# Designing a minibinder against glyoxalase

This site on glyoxalase sets charged side chains right beside greasy ones. Covering nonpolar surface is generally favorable, but stripping water from a carboxylate is costly unless another partner replaces it. A binder must manage both.

Target: MNRTMGFGGQVGTVCQMAYVVKDMDEAIDWWISKLGIGPWFFLPRFGGEGHVFRGAPCTSDVAIAMSFAGSMNIELLQPLDDNPSVYKETIDRVGYGFHHFGLAIDGDEIEAEVERRIARGEVLAHRAPVPTGGSVAYFEGGPGAPGFVELIPATPGMDEGFTRFWEQTRGWDGKDPLRSFL

Starting binder, 93 residues: SFEEYFKDLLEDLIEEMEEKGLETVTKEDLKEIAKEQKYTKKPLIQIFIDVVEESAKEGKGFFEGFVSIEDLKEILKNEEKAKELFDLFLKKI

Predicted complex (target, then binder):
């Protein structure tokens, strides 16, 4: 039923855990030194055209770094401003830390899944195009939830891109700890 | 904003130059500073080096093949100059 991507993530399940951080370099150092997780793949800016926060153009920019704990994609997000965003909402509510689970959805099914979630009363908080292809959708987790749920389109770009990152984490020797996302 | 992130990078570069006792740096000096960086500052400084090279090409732009603390501080104080330099930086992203 559900296919498995090259990095081990399964379509239809959680494949990502994401954290908002105050300082990216300090966070990367912590994940390397305390958990042995690296190298990290850096995207200097996630923002701009196509980013929609609660029905309006999103004016927040964030820096992103990704790595893997086994087959789990780990995403670090550093907001580069105090503008409204799903990231600022978490920081204001509970501080820096866990932000969302990423749920992989087939790329040709993700828009239908977004509409189904809206129809059953889930609250869409953010939409954005992603470098791996397609657009993501952030839904509120609801009362008592640990964070947002991000629907991620499992495109060929995601499969290929995340697999390329994951392969470099296998047996990593500690050298060149920061690499390019693109 | 990403523009503010860029300005912070320039301020950090000024600080590094001051710590090293350098009033100016060449492209080669900037490459050595970039090699000393562990994480996100390294690729960001490399992008800035690309901006310096583009600006020096054909003898026009912000820099003539070197970067001075005085010029960086003047750019950071002048919103129009800072925005113009940032736009060049953003094109390299």

A model predicted every structure and binding outcome here; none was measured.

At the start, binder helix 3 lies across the target's helical M24, D25 and D29 and its strand residues F42 and L178. The binder's two ends meet target loops bearing P44, R45, D61 and L80. Each design changes the parent, meaning the best binder so far.

## Helix 1 and the edges of the site

Design 1. Evaluate E4I with Y5E, both in helix 1: better binder, worse binder, or equivalent?

Result: Predicted to be worse. Binder Y5 rests on target L80, whereas E5 sits near target D23, where like charges probably repel. I4 finds no lasting partner. The binder shifts, and its S1 loses a backbone hydrogen bond to target L80.

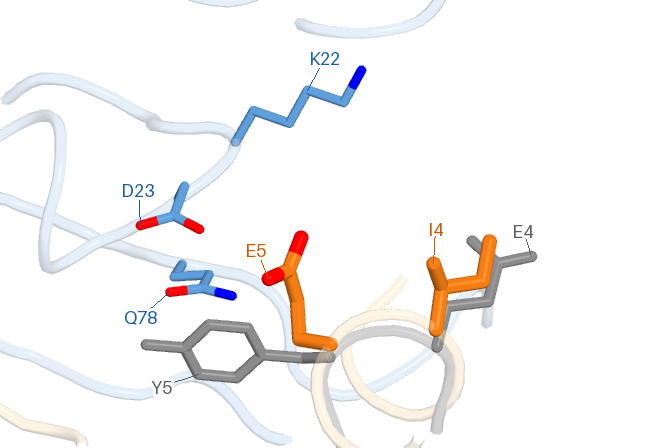
Y5E and E4I near target K22, D23 and Q78, with the old binder laid onto the new pose (old side chains gray, new orange, target blue). Throughout, dashed lines are the polar contacts of just the one model drawn; a bond that most other predictions lack is treated as absent in the text.

Design 2. If K38A, just before helix 3, and L90V, in helix 5, were adopted, would they be worth keeping?

Result: No, predicted binding declines. Binder K38 only grazes target P177 and L178, and binder L90 grazes target R45. A38 brushes target D25 instead, while V90 loses touch. Such faint contacts leave the decline unexplained.

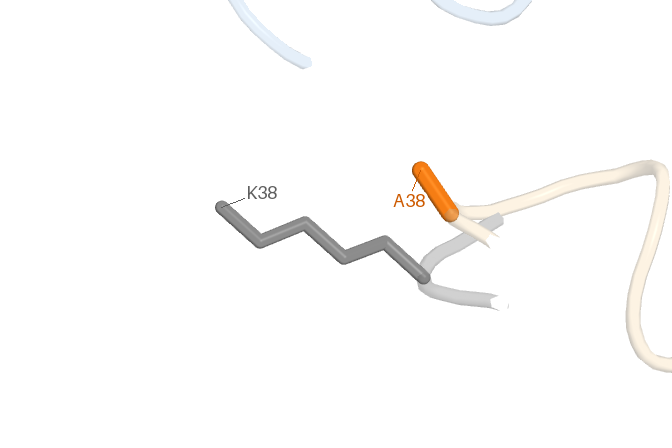
K38A, with no target residue close enough to draw.

## Helix 3 and its neighbors

Design 3. Does the T40F, P43Y variant of helix 3 bind more tightly than the parent?

Result: No, predicted binding is essentially unchanged, so the parent stays. Binder F40 gives up threonine's side-chain hydrogen bond to target D25, but keeps the backbone one and reaches target P44 and A63. Binder Y43 adds a hydrogen bond to target S180. Gains and losses may cancel.

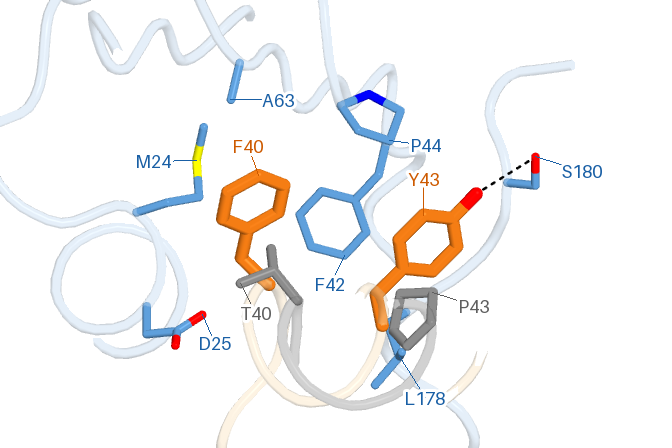
T40F and P43Y among target M24, D25, F42, P44, A63, L178 and S180.

Design 4. Evaluate F2L in helix 1 with K41Y in helix 3: better, worse, or equivalent?

Result: Equivalent in the prediction, and not kept. Binder F2 covers target P44, R45, D61 and L80; the smaller leucine retains only R45 and D61. Binder I47 and I93 pick up contact with target P44 and R45, perhaps compensating. Binder position 41 skims target D25 either way.

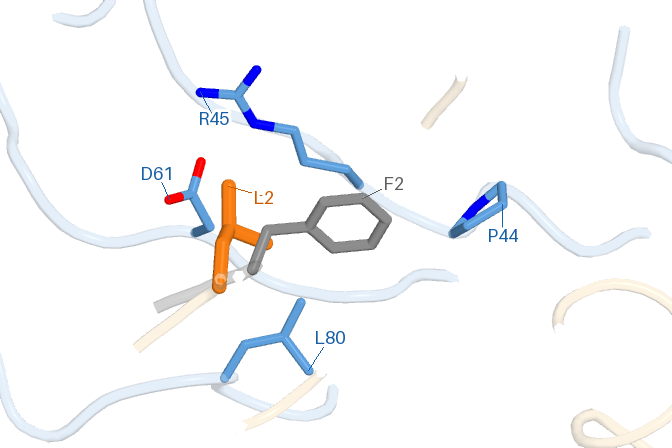
F2L beside target P44, R45, D61 and L80.

Design 5. Would K38R with T40D be worth adopting?

Result: No, predicted binding falls sharply, and the model cannot place the binder reliably. In the parent, binder T40 hydrogen-bonds to target D25 amid the nonpolar M24, F42 and L178. Aspartate would bury a charge beside another acid, a likely cause, although K38R may contribute.

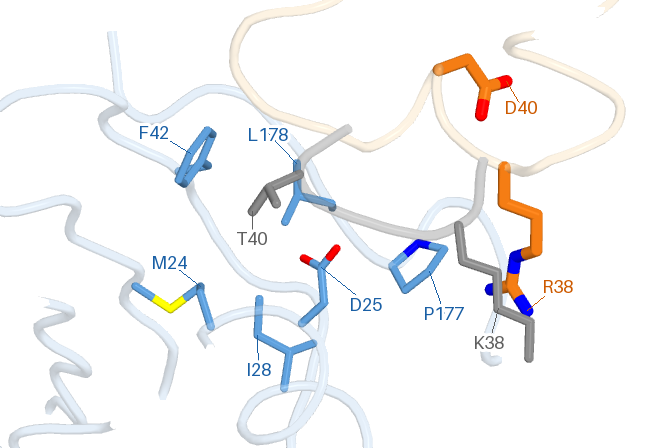
T40D and K38R laid onto the parent's pose, near target M24, D25, F42 and L178.

Design 6. Does the F2M, Y39R variant bind more tightly than the parent?

Result: No, modelled binding is weaker. Binder Y39, in helix 3, hydrogen-bonds to target D29 and leans on I28, I32 and P177. Arginine forms salt bridges with target D25 and D29 but leaves I32 and P177. Binder M2 loses target P44, and binder L44 loses target F42. Lost packing may outweigh the paired charges.

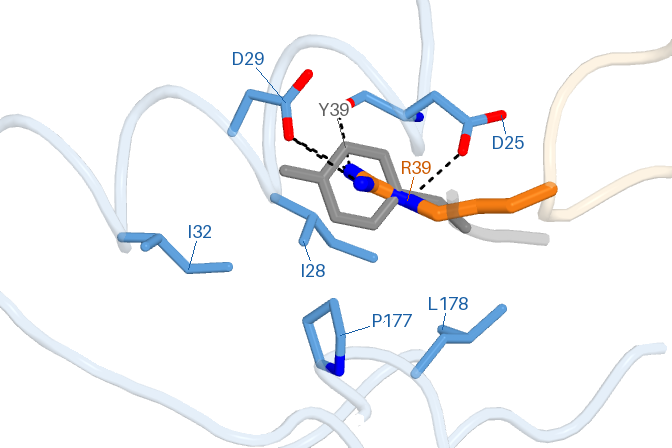
Y39R with target D25, I28, D29, I32, P177 and L178.

Design 7. Evaluate Y39H with L44V, both in helix 3: better, worse, or equivalent?

Result: Predicted to be far worse, with no dependable bound arrangement. Histidine may be too short to reproduce tyrosine's bond to target D29, and valine may not reach target F42 as binder L44 does. Either could be responsible.

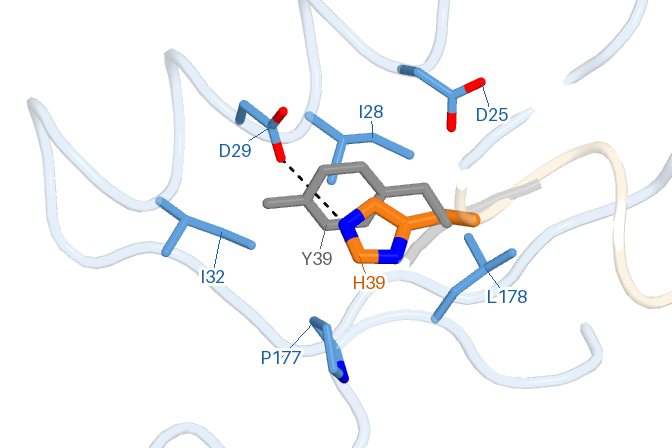
Y39H with target D25, I28, D29, I32, P177 and L178.

## The chain ends and the acidic patch

Design 8. Would Y5Q in helix 1 with K42E in helix 3 be worth keeping?

Result: Yes, predicted binding improves, and this becomes the parent. The binder shifts, and Q5 trades tyrosine's contact with target L80 for hydrogen bonds to target Q78 and the K22 backbone. Unlike glutamate, its neutral amide brings no charge toward target D23. Binder position 42 stays clear of the target, but neighboring K41 now pairs with target D25. Neither change can be credited alone.

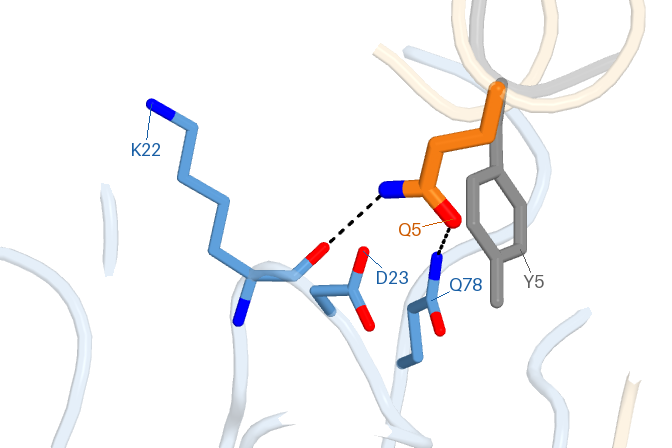
Y5Q near target K22, D23 and Q78, with the old binder laid onto the new pose.

Design 9. Does the Y39H, K41H variant bind more tightly than this parent?

Result: No, predicted binding is much weaker, and the binder's placement is uncertain. Binder Y39 and K41 engage target D29 and D25 respectively. Histidine, shorter and mostly uncharged, plausibly replaces neither well.

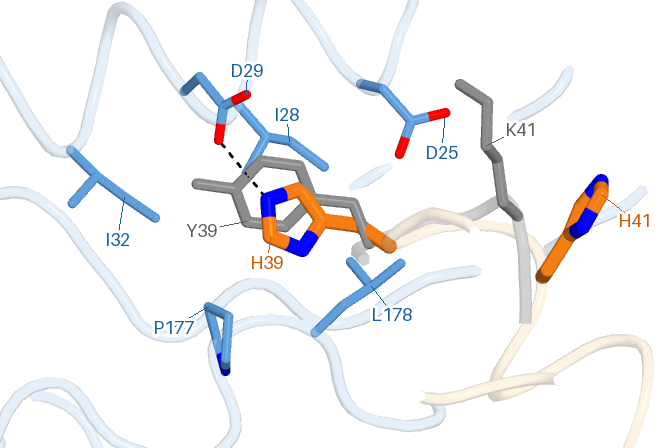
Y39H and K41H near target D25, I28, D29, I32, P177 and L178.

Design 10. Evaluate K38V with I93P, at the binder's last residue: better, worse, or equivalent?

Result: Far worse in the model, which finds no convincing complex. Binder I93 nestles against target P44, R45 and L80, a fit that rigid proline may spoil. Valine also removes binder K38's positive charge from the edge of target D25 and D29.

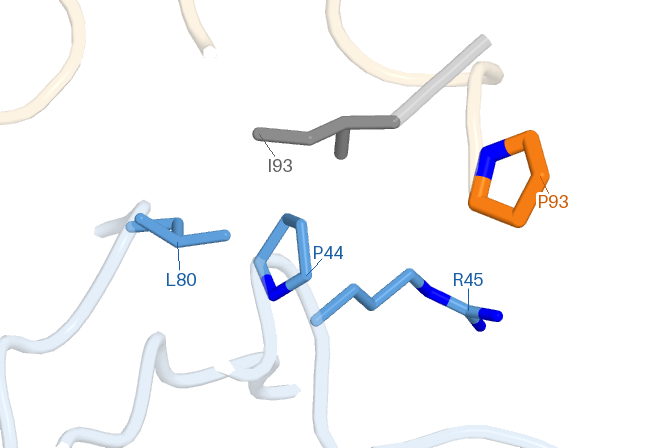
I93P laid onto the parent's pose, beside target P44, R45 and L80.

Design 11. Would Q5M with K41L be worth adopting?

Result: No, expected binding drops steeply, and no position for the binder is trustworthy. These nonpolar side chains cannot reproduce binder Q5's hydrogen bonds or binder K41's salt bridge to target D25, which probably matters in this parent.

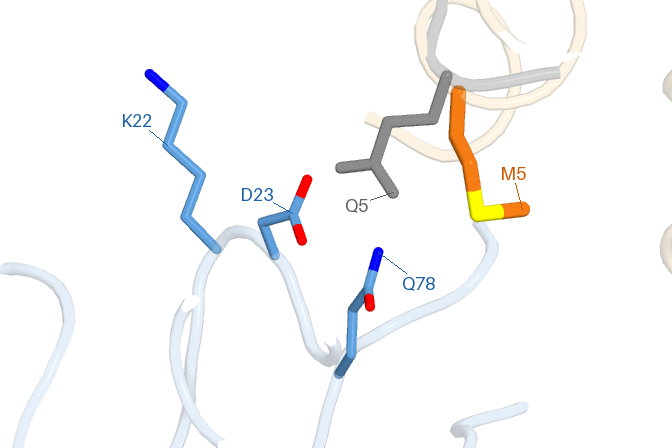
Q5M laid onto the parent's pose, near target K22, D23 and Q78.

Design 12. Does the F2L, I93Y variant bind more tightly than the parent?

Result: No, it is predicted to bind far more weakly. Binder Y93 keeps isoleucine's contacts and adds a hydrogen bond to the target P44 backbone, while binder L2 adds one to target L80. However, binder Q5 loses its bonds and T40 leaves target L178. Since F2L was tolerated in design 4, suspicion falls on the bulky tyrosine, although that parent differed.

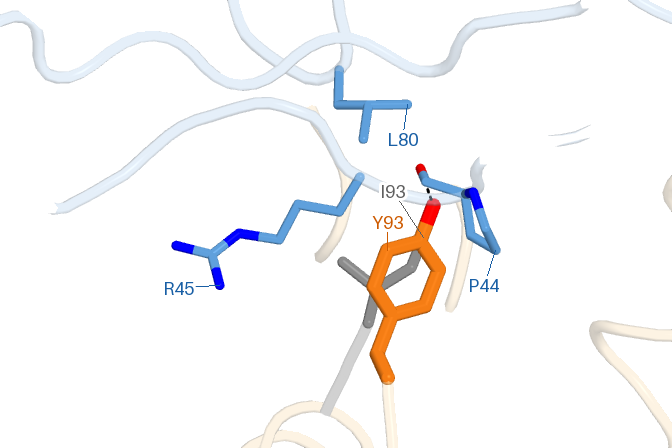
I93Y against target P44, R45 and L80.

Design 13. Evaluate Q5Y with Y39G: better, worse, or equivalent?

Result: Predicted to be far worse. The binder shifts, its restored Y5 returns to target L80, and its K41 parts from target D25. Glycine forfeits binder Y39's packing and its bond to target D29, and may loosen helix 3. That is probably the larger loss.

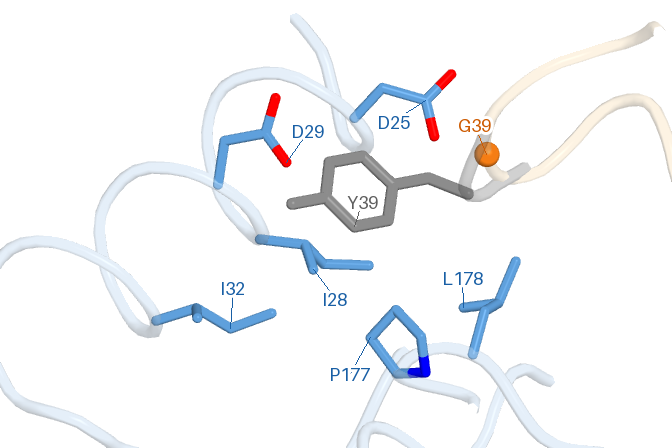
Y39G with target D25, I28, D29, I32, P177 and L178.

## Helix 3 and the periphery

Design 14. Would Y39R with P43Q, both in helix 3, be worth keeping?

Result: Yes, computed binding improves, making this the parent. Binder R39 replaces tyrosine's hydrogen bond to target D29 with a salt bridge and lies along target P177 and L178. Binder Q43 preserves proline's packing on target F42 and L178 and adds a hydrogen bond to the L178 backbone. The binder shifts again: Q5 and K41 lose their polar contacts, while F2 regains target P44 and R45. Given design 6, arginine's value seems to depend on the accompanying changes.

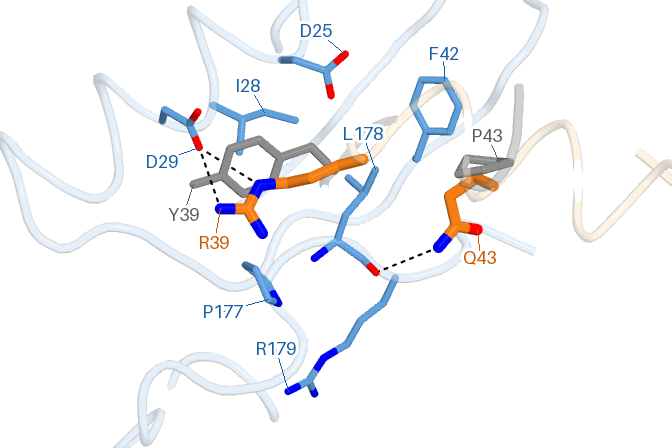
Y39R and P43Q among target D25, I28, D29, F42, P177, L178 and R179.

Design 15. Does the variant with E18K in helix 1 and Q37M in a loop bind more tightly than the parent?

Result: No, predicted binding hardly moves, so the parent stays. Neither position holds contact with the target, before or after. A new salt bridge from binder K38 to target D23 brings no evident benefit.

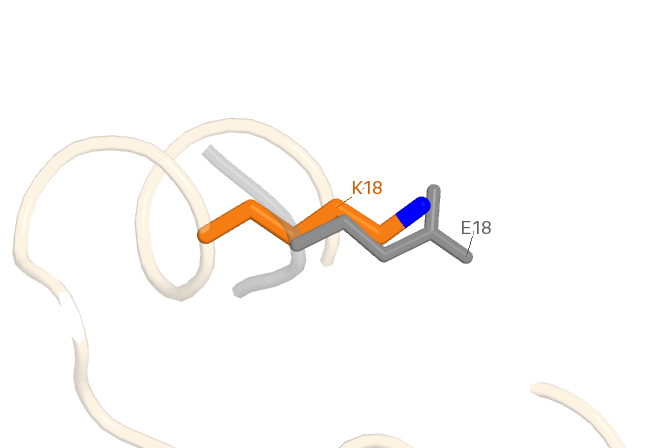
E18K, with no target residue close enough to draw.

Design 16. Evaluate K38L with I93Y: better, worse, or equivalent?

Result: Predicted to be far worse, with no reliable binding geometry. In the parent, binder K38 rests on target D25 and binder I93 on target P44. Leucine would set a greasy group beside an acid, and tyrosine may crowd the loop.

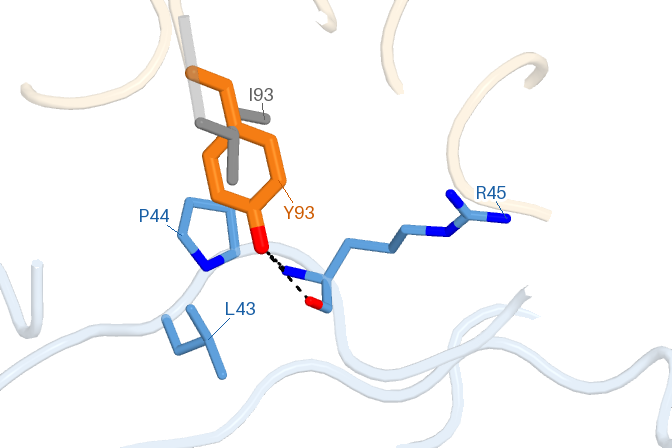
I93Y near target L43, P44 and R45.

Design 17. Would E4D in helix 1 with K92N in helix 5 be worth keeping?

Result: Yes, modelled binding improves, and this becomes the parent. Neither position contacts the target steadily, in either form. Binder Q43 gains a hydrogen bond to target S180, but the contacts do not show how these changes bring that about.

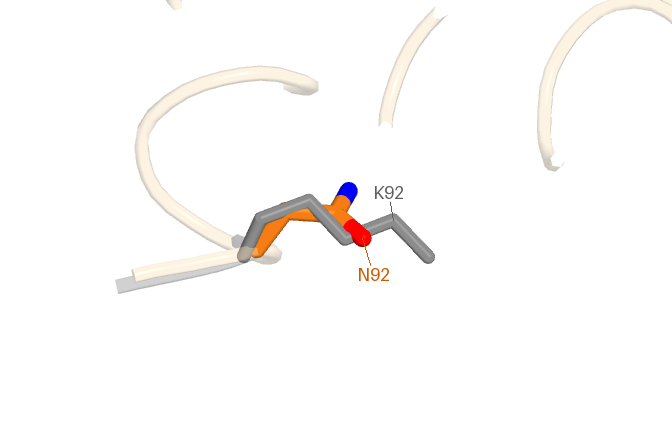
K92N, with no target residue close enough to draw.

Design 18. Does the Q43V, I93F variant bind more tightly than the parent?

Result: No, predicted binding is far weaker. Binder V43 still touches target F42 and L178 but cannot make glutamine's hydrogen bonds to L178 and S180. Binder F93 adds contact with target R45 to that with P44. The lost bonds, the bulkier terminus or both may be to blame.

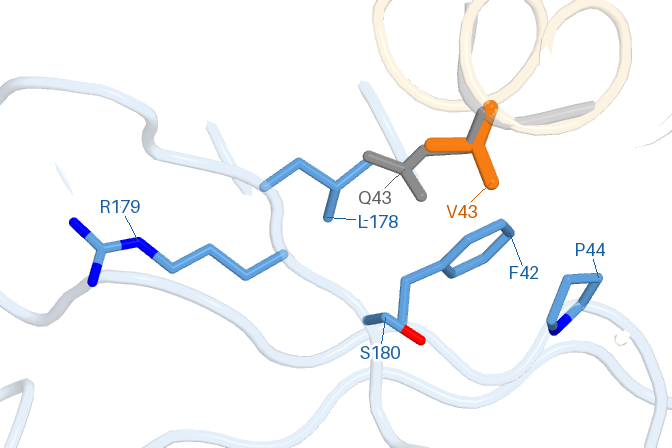
Q43V with target F42, P44, L178, R179 and S180.

## What this target wants

Design 17 is the best overall and is predicted to bind far better than the start. It carries E4D, Y5Q, Y39R, K42E, P43Q and K92N.

Final binder: SFEDQFKDLLEDLIEEMEEKGLETVTKEDLKEIAKEQKRTKEQLIQIFIDVVEESAKEGKGFFEGFVSIEDLKEILKNEEKAKELFDLFLKNI

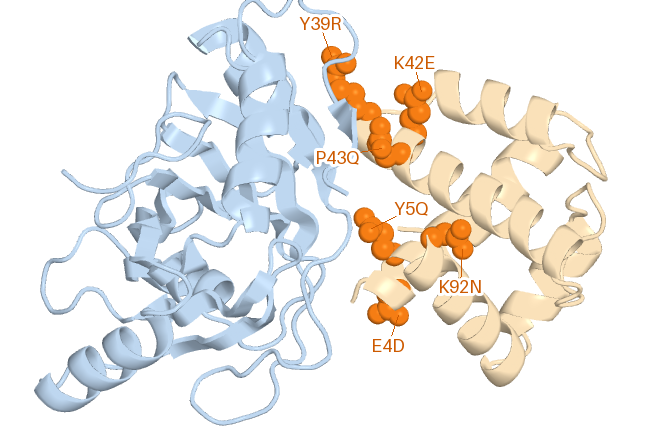
The final complex, target pale blue and binder pale orange, with side chains that differ from the start as orange spheres.

Changes came in pairs, so individual preferences are inferences. The predictions favor a helix 3 whose side chains both pack and make polar bonds. Binder position 39 suits a long donor reaching target D29, either tyrosine or, in the right setting, arginine. Threonine at 40 bonds to target D25 while touching M24 and F42, although phenylalanine is tolerated alongside P43Y. Glutamine at 43 covers target F42 and L178 and bonds to the L178 backbone and S180.

At the binder's ends, the predictions favor keeping F2 across the target's P44, R45, D61 and L80, with I93 against target P44 and the S1 backbone bonded to target L80. Lysine at binder position 38 is also worth retaining, as every design replacing it fares worse.

The predictions disfavor acids at binder positions 5 and 40, near target aspartates, histidine or glycine at 39, and proline or aromatic rings at 93. Extra contacts alone do not ensure tighter predicted binding.